Fitting a small binder to a cyanobacterial ATPase domain

The site on this target, an ATP-binding region ATPase domain protein from Cyanophyceae, poses a problem of mixed chemistry. Greasy side chains lie among acidic and basic ones, and a binder that covers such a surface strips water from all of them. That tends to be favorable for a hydrocarbon and costly for a charge left without a partner. Every structure and outcome here is predicted by computer, and none is measured.

Target sequence: MNASPIESPQAIIFELCLPNQLSELERLNPWLEECAVTIGLSTRGTFRLQLLLEEVVMNIFENAYPNGGEHLIDIQLMARDTGLTIRIEDDGVAFDQTIVPEKAPISGLEEVQIGGIGLQLVHSYSDQQEYMRQDSKNILTLHLTDHDSEEN

Starting design, an 80-residue minibinder: QESLKQKQINALHKKTGVSKEEIEKQFKKNVKKYYLGLDDDDDDDDFFDALDDDDEDEEVQNFLLALGRFLYLQIIRAQQ

The two are predicted to dock like this:
């Protein structure tokens, strides 16, 4: 019996709007957990998503608003059977998160700097990244193909 | 000499002031949960020492770096 009354909506869409305040970041992970449960992501997939979005949002907090002020960050997560698409918008100064700093060889390193690898993680933990500057907004789109399902 | 895991613990201690013992405890908990898929009731910490030998494995390196960053953000939020 393959009745699929909800197959018309080919995507499940979740939205979150965060003020540009560090204290508001605490809302992100619980929201992502709710999304992950609804989508049926594995524990590892949920962690991947949380890490990716925390890093992206922290990069916006740290770089988009050098003069401060009250601003909103809009996050949209679209889940399809082919994967996840996340769109993050801010109205800050232009900042392309897809540009990864020149990475140093890790051979022989004596200390690893925690804060210096965030953009590398965005590239490692997403399958595709797109950046657009439009109407004075930064628009970052990330794609994650969900192939962590043990069934396929 | 120093594993990537130990370097992450040392860096977290230096940046946050939280004791290395507490950081290592949180590291172990999150490795168990997110890397192995085990809950807190499993009392097997040998997995944590085994990660020290895999500094050359890119997947292990990326996970340890991601976990260090994840813990850093959680600690900073708790200290606000």
């Amino acid at each position: 019996m393959n009745a699929s009354p909800i197959e018309s909506p080919q995507a499940i869409i979740f939205e979150l709007c965060l003020p540009n305040q560090l204290s508001e970041l605490e809302r992100l992970n619980p929201w992502l957990e709710e999304c992950a449960v609804t989508i049926g992501l594995s524990t590892r997939g949920t962690f991947r998503l949380q890490l990716l979005l925390e890093e992206v949002v922290m990069n916006i907090f740290e770089n988009a608003y050098p003069n401060g002020g009250e601003h909103l960050i809009d996050i949209q997560l679209m889940a399809r059977d082919t994967g996840l698409t996340i769109r993050i918008e801010d109205d800050g100064v232009a900042f392309d998160q897809t540009i990864v700093p020149e990475k140093a060889p890790i051979s022989g390193l004596e200390e690893v700097q925690i804060g210096g690898i965030g953009l590398q993680l965005v590239h490692s933990y997403s399958d595709q990244q797109e950046y657009m500057r439009q109407d004075s907004k930064n628009i970052l789109t990330l794609h994650l193909t969900d192939h962590d399902s043990e069934e396929n | 000499q120093e594993s990537l895991k130990q370097k992450q613990i040392n860096a977290l201690h230096k940046k946050t002031g939280v004791s290395k013992e507490e950081i290592e405890k949180q590291f172990k908990k999150n490795v168990k949960k997110y890397y192995l898929g085990l809950d807190d009731d499993d009392d097997d910490d040998d997995f944590f020492d085994a990660l020290d030998d895999d500094d050359e494995d890119e997947e292990v390196q990326n996970f340890l770096l991601a976990l260090g960053r994840f813990l850093y953000l959680q600690i900073i939020r708790a200290q606000q």

Most of the starting contacts come from the binder's fourth helix, with a few from the first and second. Each step makes one or two swaps in the running best, initially the starting design, and is compared with it. Swaps always refer to the binder.

Q: F70, on the fourth helix, rests against the target's F47 and L51. What does F70R do?

A: It is predicted to be neutral, so F70 stays. Arginine keeps both contacts and adds a salt bridge to target E54, which may only offset the loss of the ring.

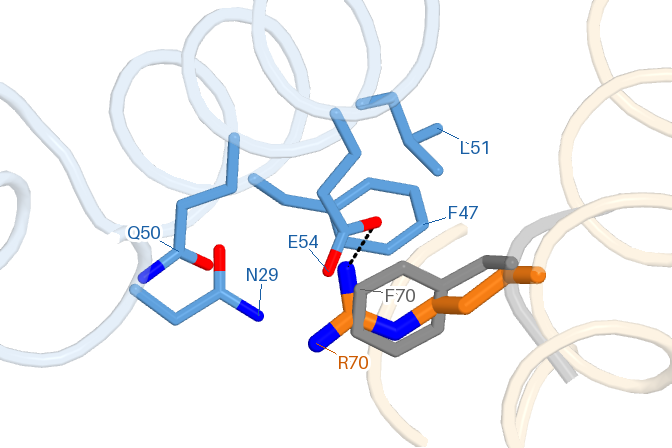
F70R near target F47, L51 and E54, with the old side chain gray, the new one orange and target residues blue. Throughout, dashed lines are the polar contacts of just the one model drawn; the description keeps to bonds found in a majority of the models.

Q: L4, on the first helix, has no steady contact, and the terminal Q80 only grazes target L22. How does L4F+Q80F fare?

A: It scores level with the running best and is dropped. F4 reaches target S107 while F80 finds no lasting partner, so the two rings seem to add little.

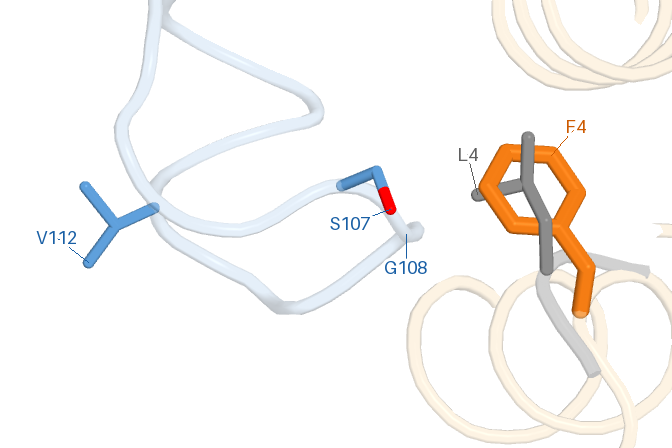
L4F with target S107, G108 and V112.

Q: Y34, on the second helix, lies against target T43 and F47, and E59, on the fourth, pairs with target R44. What comes of Y34W+E59S?

A: The modelled interface holds steady, and neither swap is kept. Tryptophan extends its contacts to target T46 and Q50, while serine gives up the salt bridge. A gain and a loss may cancel, or both may be minor.

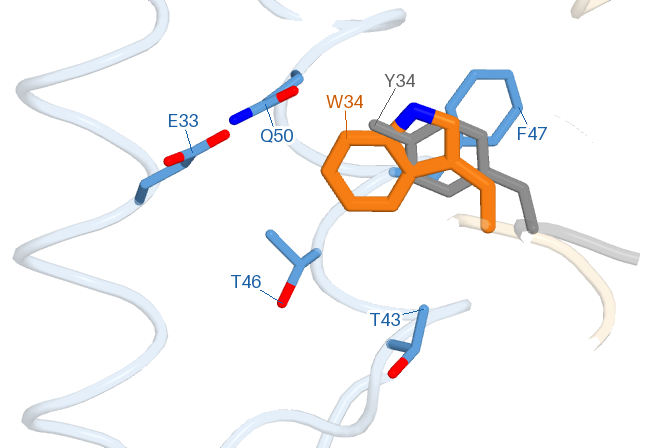
Y34W with target T43, T46, F47 and Q50.

Q: L73, on the fourth helix, leans on target E54. What about L73R?

A: The modelled interface improves, and this becomes the running best. R73 still lies along E54, reaches target M58 and forms a salt bridge with target E55. Arginine probably suits this acidic patch because its stem can pack while its tip pairs with a carboxylate. Binder N62 also gains a hydrogen bond to target S124.

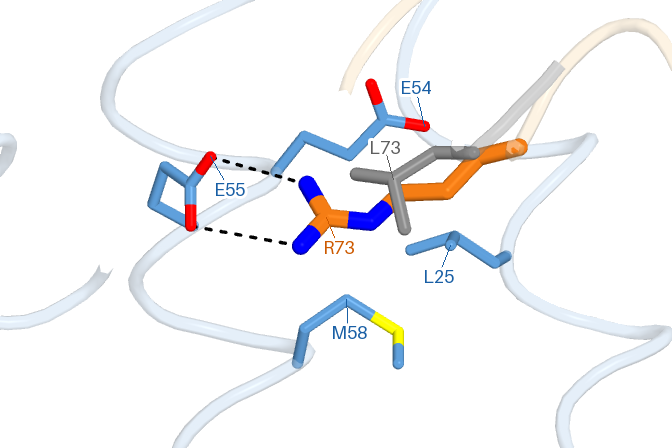
L73R with target E54, E55 and M58.

Q: One turn away, R69 also pairs with target E55, and it touches target I117. How does R69A compare?

A: It scores below the running best, so R69 remains. Alanine merely brushes target L121, and the bond from binder N62 to target S124 disappears. The first arginine apparently still has a job, even with a second nearby.

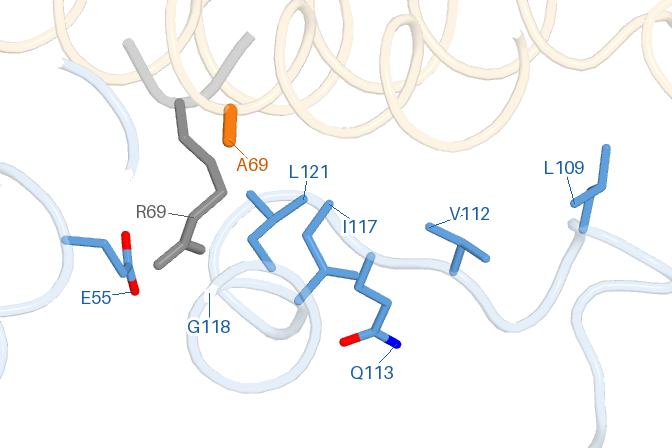
R69A with target E55, I117 and L121.

Q: Y34 still sits against target T43 and F47. What happens with Y34E?

A: The modelled interface improves greatly, and E34 is carried forward. It forms salt bridges with target R44 and R48, makes a hydrogen bond with R44 involving the backbone and another with target Y125, and packs against F47 and R48. The binder also shifts, bringing its N30 and K33 onto target F47 and its F63 onto target L51. The gain may owe as much to this new seating as to the charge.

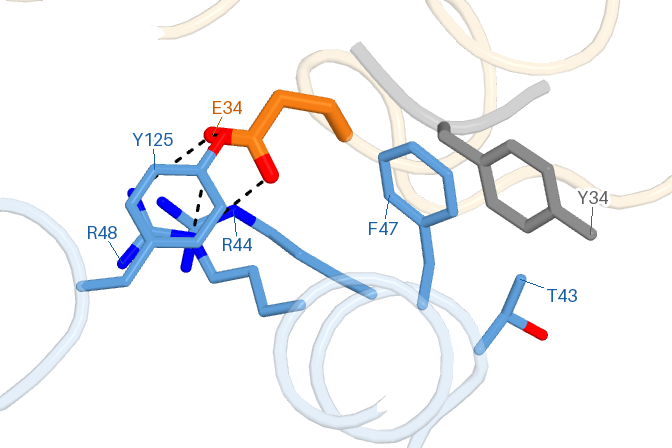
Y34E with target R44, F47, R48 and Y125.

Q: L67, on the fourth helix, only skims target F47 and L51. What is the effect of L67Y?

A: It is predicted to be strongly deleterious and is discarded. Tyrosine does pack on F47, but binder F63 loses its contact with target L51. The larger ring may crowd out its neighbor.

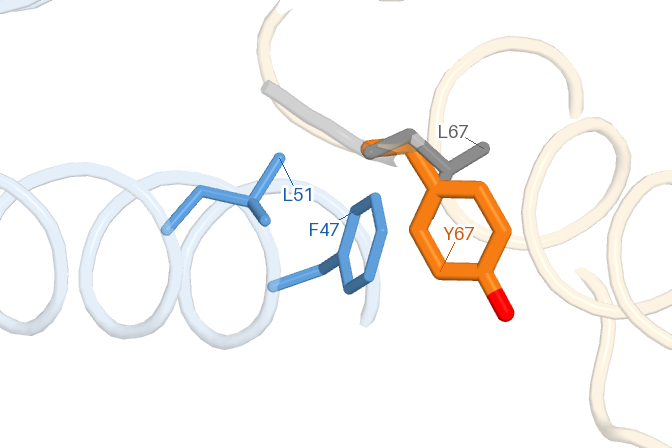
L67Y with target F47 and L51.

Q: E34 pairs with target R44 and R48, and R73 now pairs with both target E54 and E55. How does E34R+R73F fare?

A: It scores far below the running best, with no reliable binding arrangement predicted, and is rejected. One swap would put a positive charge beside two arginines, and the other removes the partner of two glutamates. Either could be responsible.

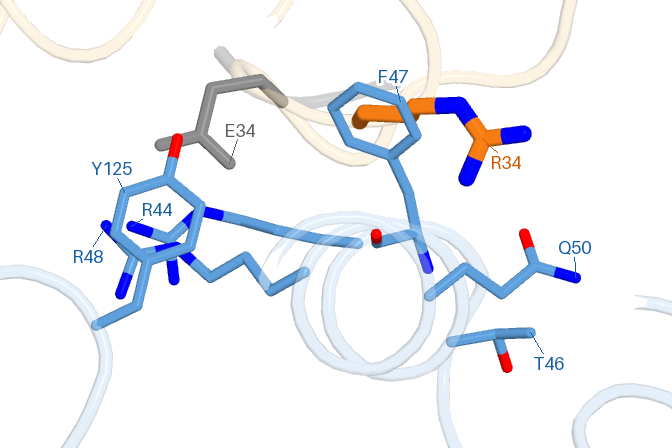
E34R, with the variant overlaid on the earlier design's pose, near target R44, F47 and R48.

Q: Besides those salt bridges, E34 touches target F47 and Y125. What does E34D, one carbon shorter, do?

A: The modelled interface deteriorates sharply, so glutamate stays. Aspartate keeps both salt bridges but loses the packing on F47 and R48 and the hydrogen bonds. Negative charge alone seems insufficient, and reach probably matters.

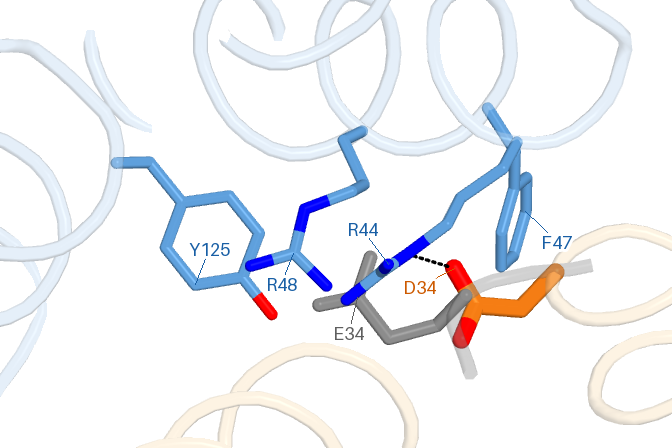
E34D with target R44, F47, R48 and Y125.

Q: A11, on the first helix, grazes target E111, and N30, on the second, rests on target F47. What about A11L+N30G?

A: The pair is predicted to be beneficial and joins the running best. L11 still only grazes E111, G30 has little contact with F47, and binder R69 regains a contact with target I117 that it lost in the shift. These contacts do not readily explain the gain, and neither swap can be credited alone.

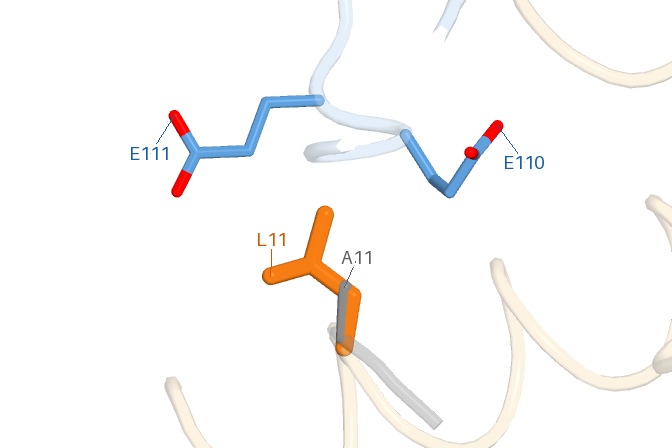
A11L with target E110 and E111.

Q: In this design E34 lies against target F47, pairs with R48 and keeps its backbone hydrogen bond with R44. How does E34F compare?

A: The two score about the same, and E34 is retained. Phenylalanine packs against target F47, R48, L51 and Y125 and makes a backbone hydrogen bond with R48. Broader packing can apparently stand in for the salt bridge. The contacts leave unclear why the similar tyrosine fared so much worse than glutamate, though that was in an earlier design with a different pose.

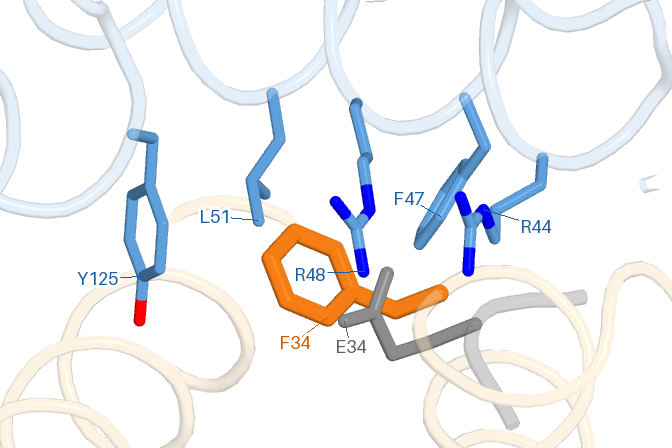
E34F with target F47, R48, L51 and Y125.

Q: On the fourth helix, L65 touches target I106 and I117, and A66 touches target L121. What comes of L65A+A66S?

A: The prediction is neutral, and the pair is set aside. A65 retains only a faint contact with I106, while S66 still sits on L121. This suggests that the leucine's packing is dispensable and that a small polar residue fits at 66.

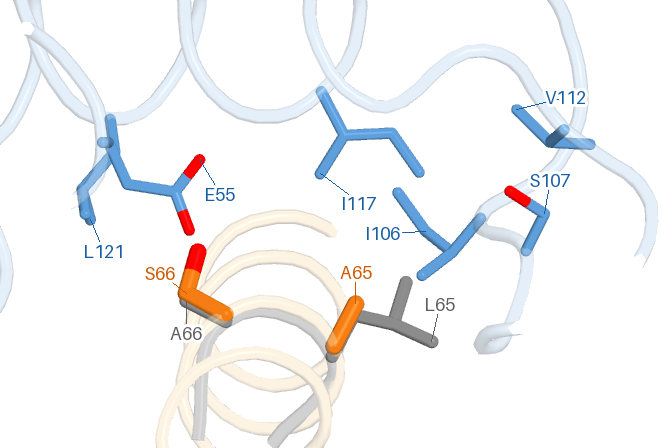
L65A+A66S with target I106, I117 and L121.

Q: E34 still contacts target R44, F47 and R48. What happens with E34Q, the same length without the charge?

A: The modelled interface is about as good, and the running best stands. Glutamine keeps the backbone bond with R44 and the packing on F47, and hydrogen bonds to target Y125. Here, length seems to count for more than charge.

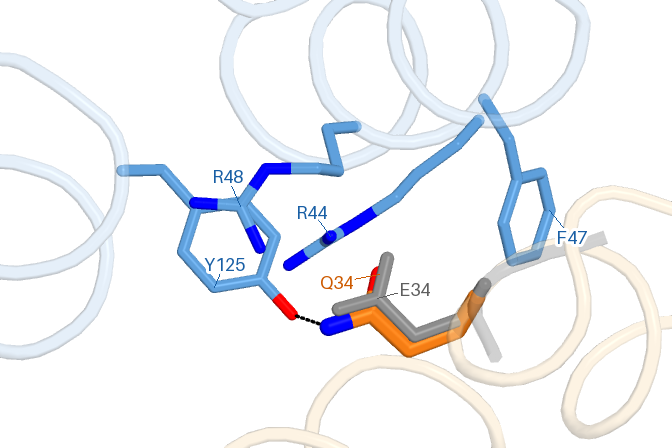
E34Q with target R44, F47, R48 and Y125.

Q: On the fourth helix, E58 pairs with target K103, and F63 packs against target F47 and L51. How does E58R+F63D do?

A: It scores far below the running best and is dropped. R58 has no steady partner, and D63 trades its nonpolar contacts for a salt bridge with target R48 and a hydrogen bond with target Y125. Uncovering the greasy patch is a plausible cost, but so is placing arginine near a lysine.

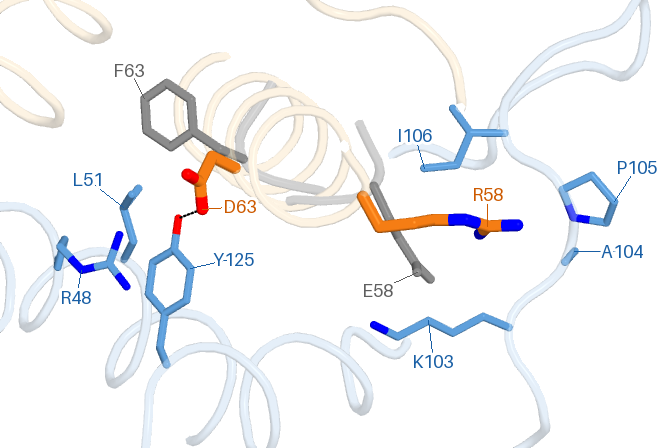
E58R+F63D with target R48, L51, K103 and Y125.

Q: With E34 lying against target F47 and R48, what is the effect of E34L?

A: The modelled interface deteriorates badly, so E34 remains. Leucine keeps the backbone bond with target R44 and touches R48, but it misses F47, as aspartate does. Glutamate, glutamine and phenylalanine all reach that ring, which may be what sets them apart from these two.

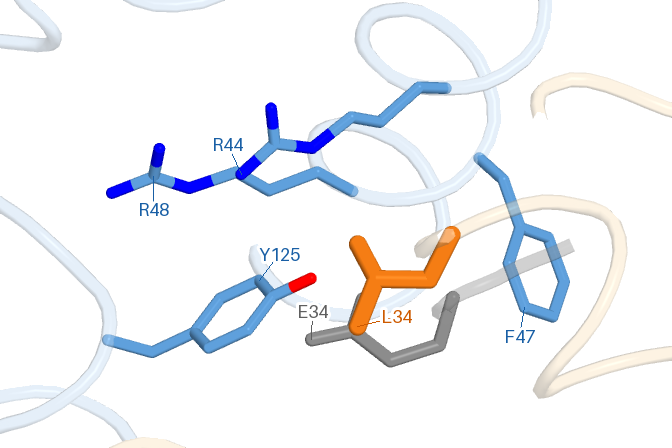
E34L with target R44, F47 and R48.

Q: D39, in a loop, grazes target T43, while R69 pairs with target E55 and packs on V112 and I117. What about D39Y+R69Y?

A: This pair is predicted to be highly deleterious and is not kept. Y39 has no steady contact, Y69 only brushes target E55, E62 and I114, and binder R73 loses its salt bridge to target E54. Given the R69A result, losing the arginine is the likelier cause, though this step cannot separate the two.

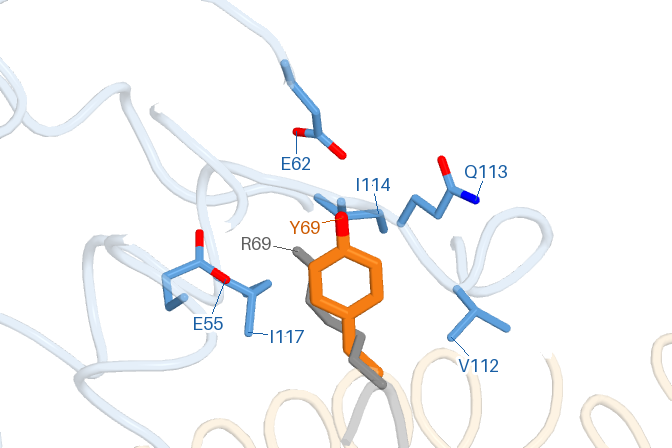
R69Y with target E55, E62, I114 and I117.

Q: L38, in the same loop, skims target T43, and N62, on the fourth helix, now hydrogen bonds to target K103. How does L38I+N62L fare?

A: It scores above the running best and replaces it. I38 remains at the margin, while L62 settles against target I117, Q120 and L121. Covering this largely nonpolar surface plausibly outweighs an exposed hydrogen bond, although neither swap is tested alone.

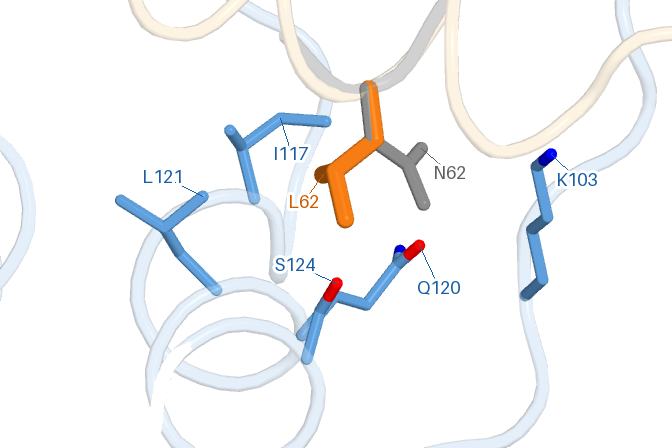
N62L with target K103, I117, Q120 and L121.

The overall best carries A11L+N30G+Y34E+L38I+N62L+L73R. It scores far above the starting design, and its interface is predicted with confidence.

Final design: QESLKQKQINLLHKKTGVSKEEIEKQFKKGVKKEYLGIDDDDDDDDFFDALDDDDEDEEVQLFLLALGRFLYRQIIRAQQ

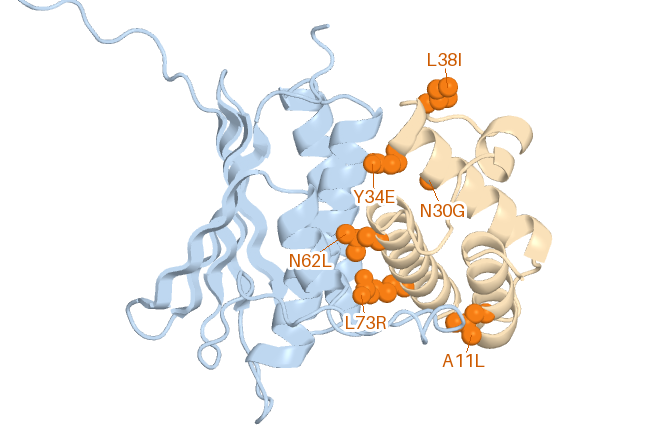
The whole final complex, with the target pale blue, the binder pale orange and side chains that differ from the start as orange spheres.

For this target, the predictions favor a fourth helix that matches each patch it crosses. Arginines at binder positions 69 and 73 serve the target's acidic E54 and E55, supported by binder R77. Binder F63 covers target F47 and L51, and leucine at 62 appears to suit target I117 and L121. Positions 65, 66 and 70 contact the target but tolerate the swaps tried. On the second helix, position 34 does best with a side chain that reaches both target F47 and the neighboring R44 or R48. Glutamate does so, and glutamine and phenylalanine match it in the later design.

The predictions argue against aspartate or leucine at 34, tyrosine at 67 and removing the arginine at 69. On the weaker evidence of paired swaps, they also caution against positive charges at 34 or 58, an acid at 63 and phenylalanine at 73. An extra salt bridge is no guarantee of a better modelled interface, particularly when it comes at the expense of packing around target F47.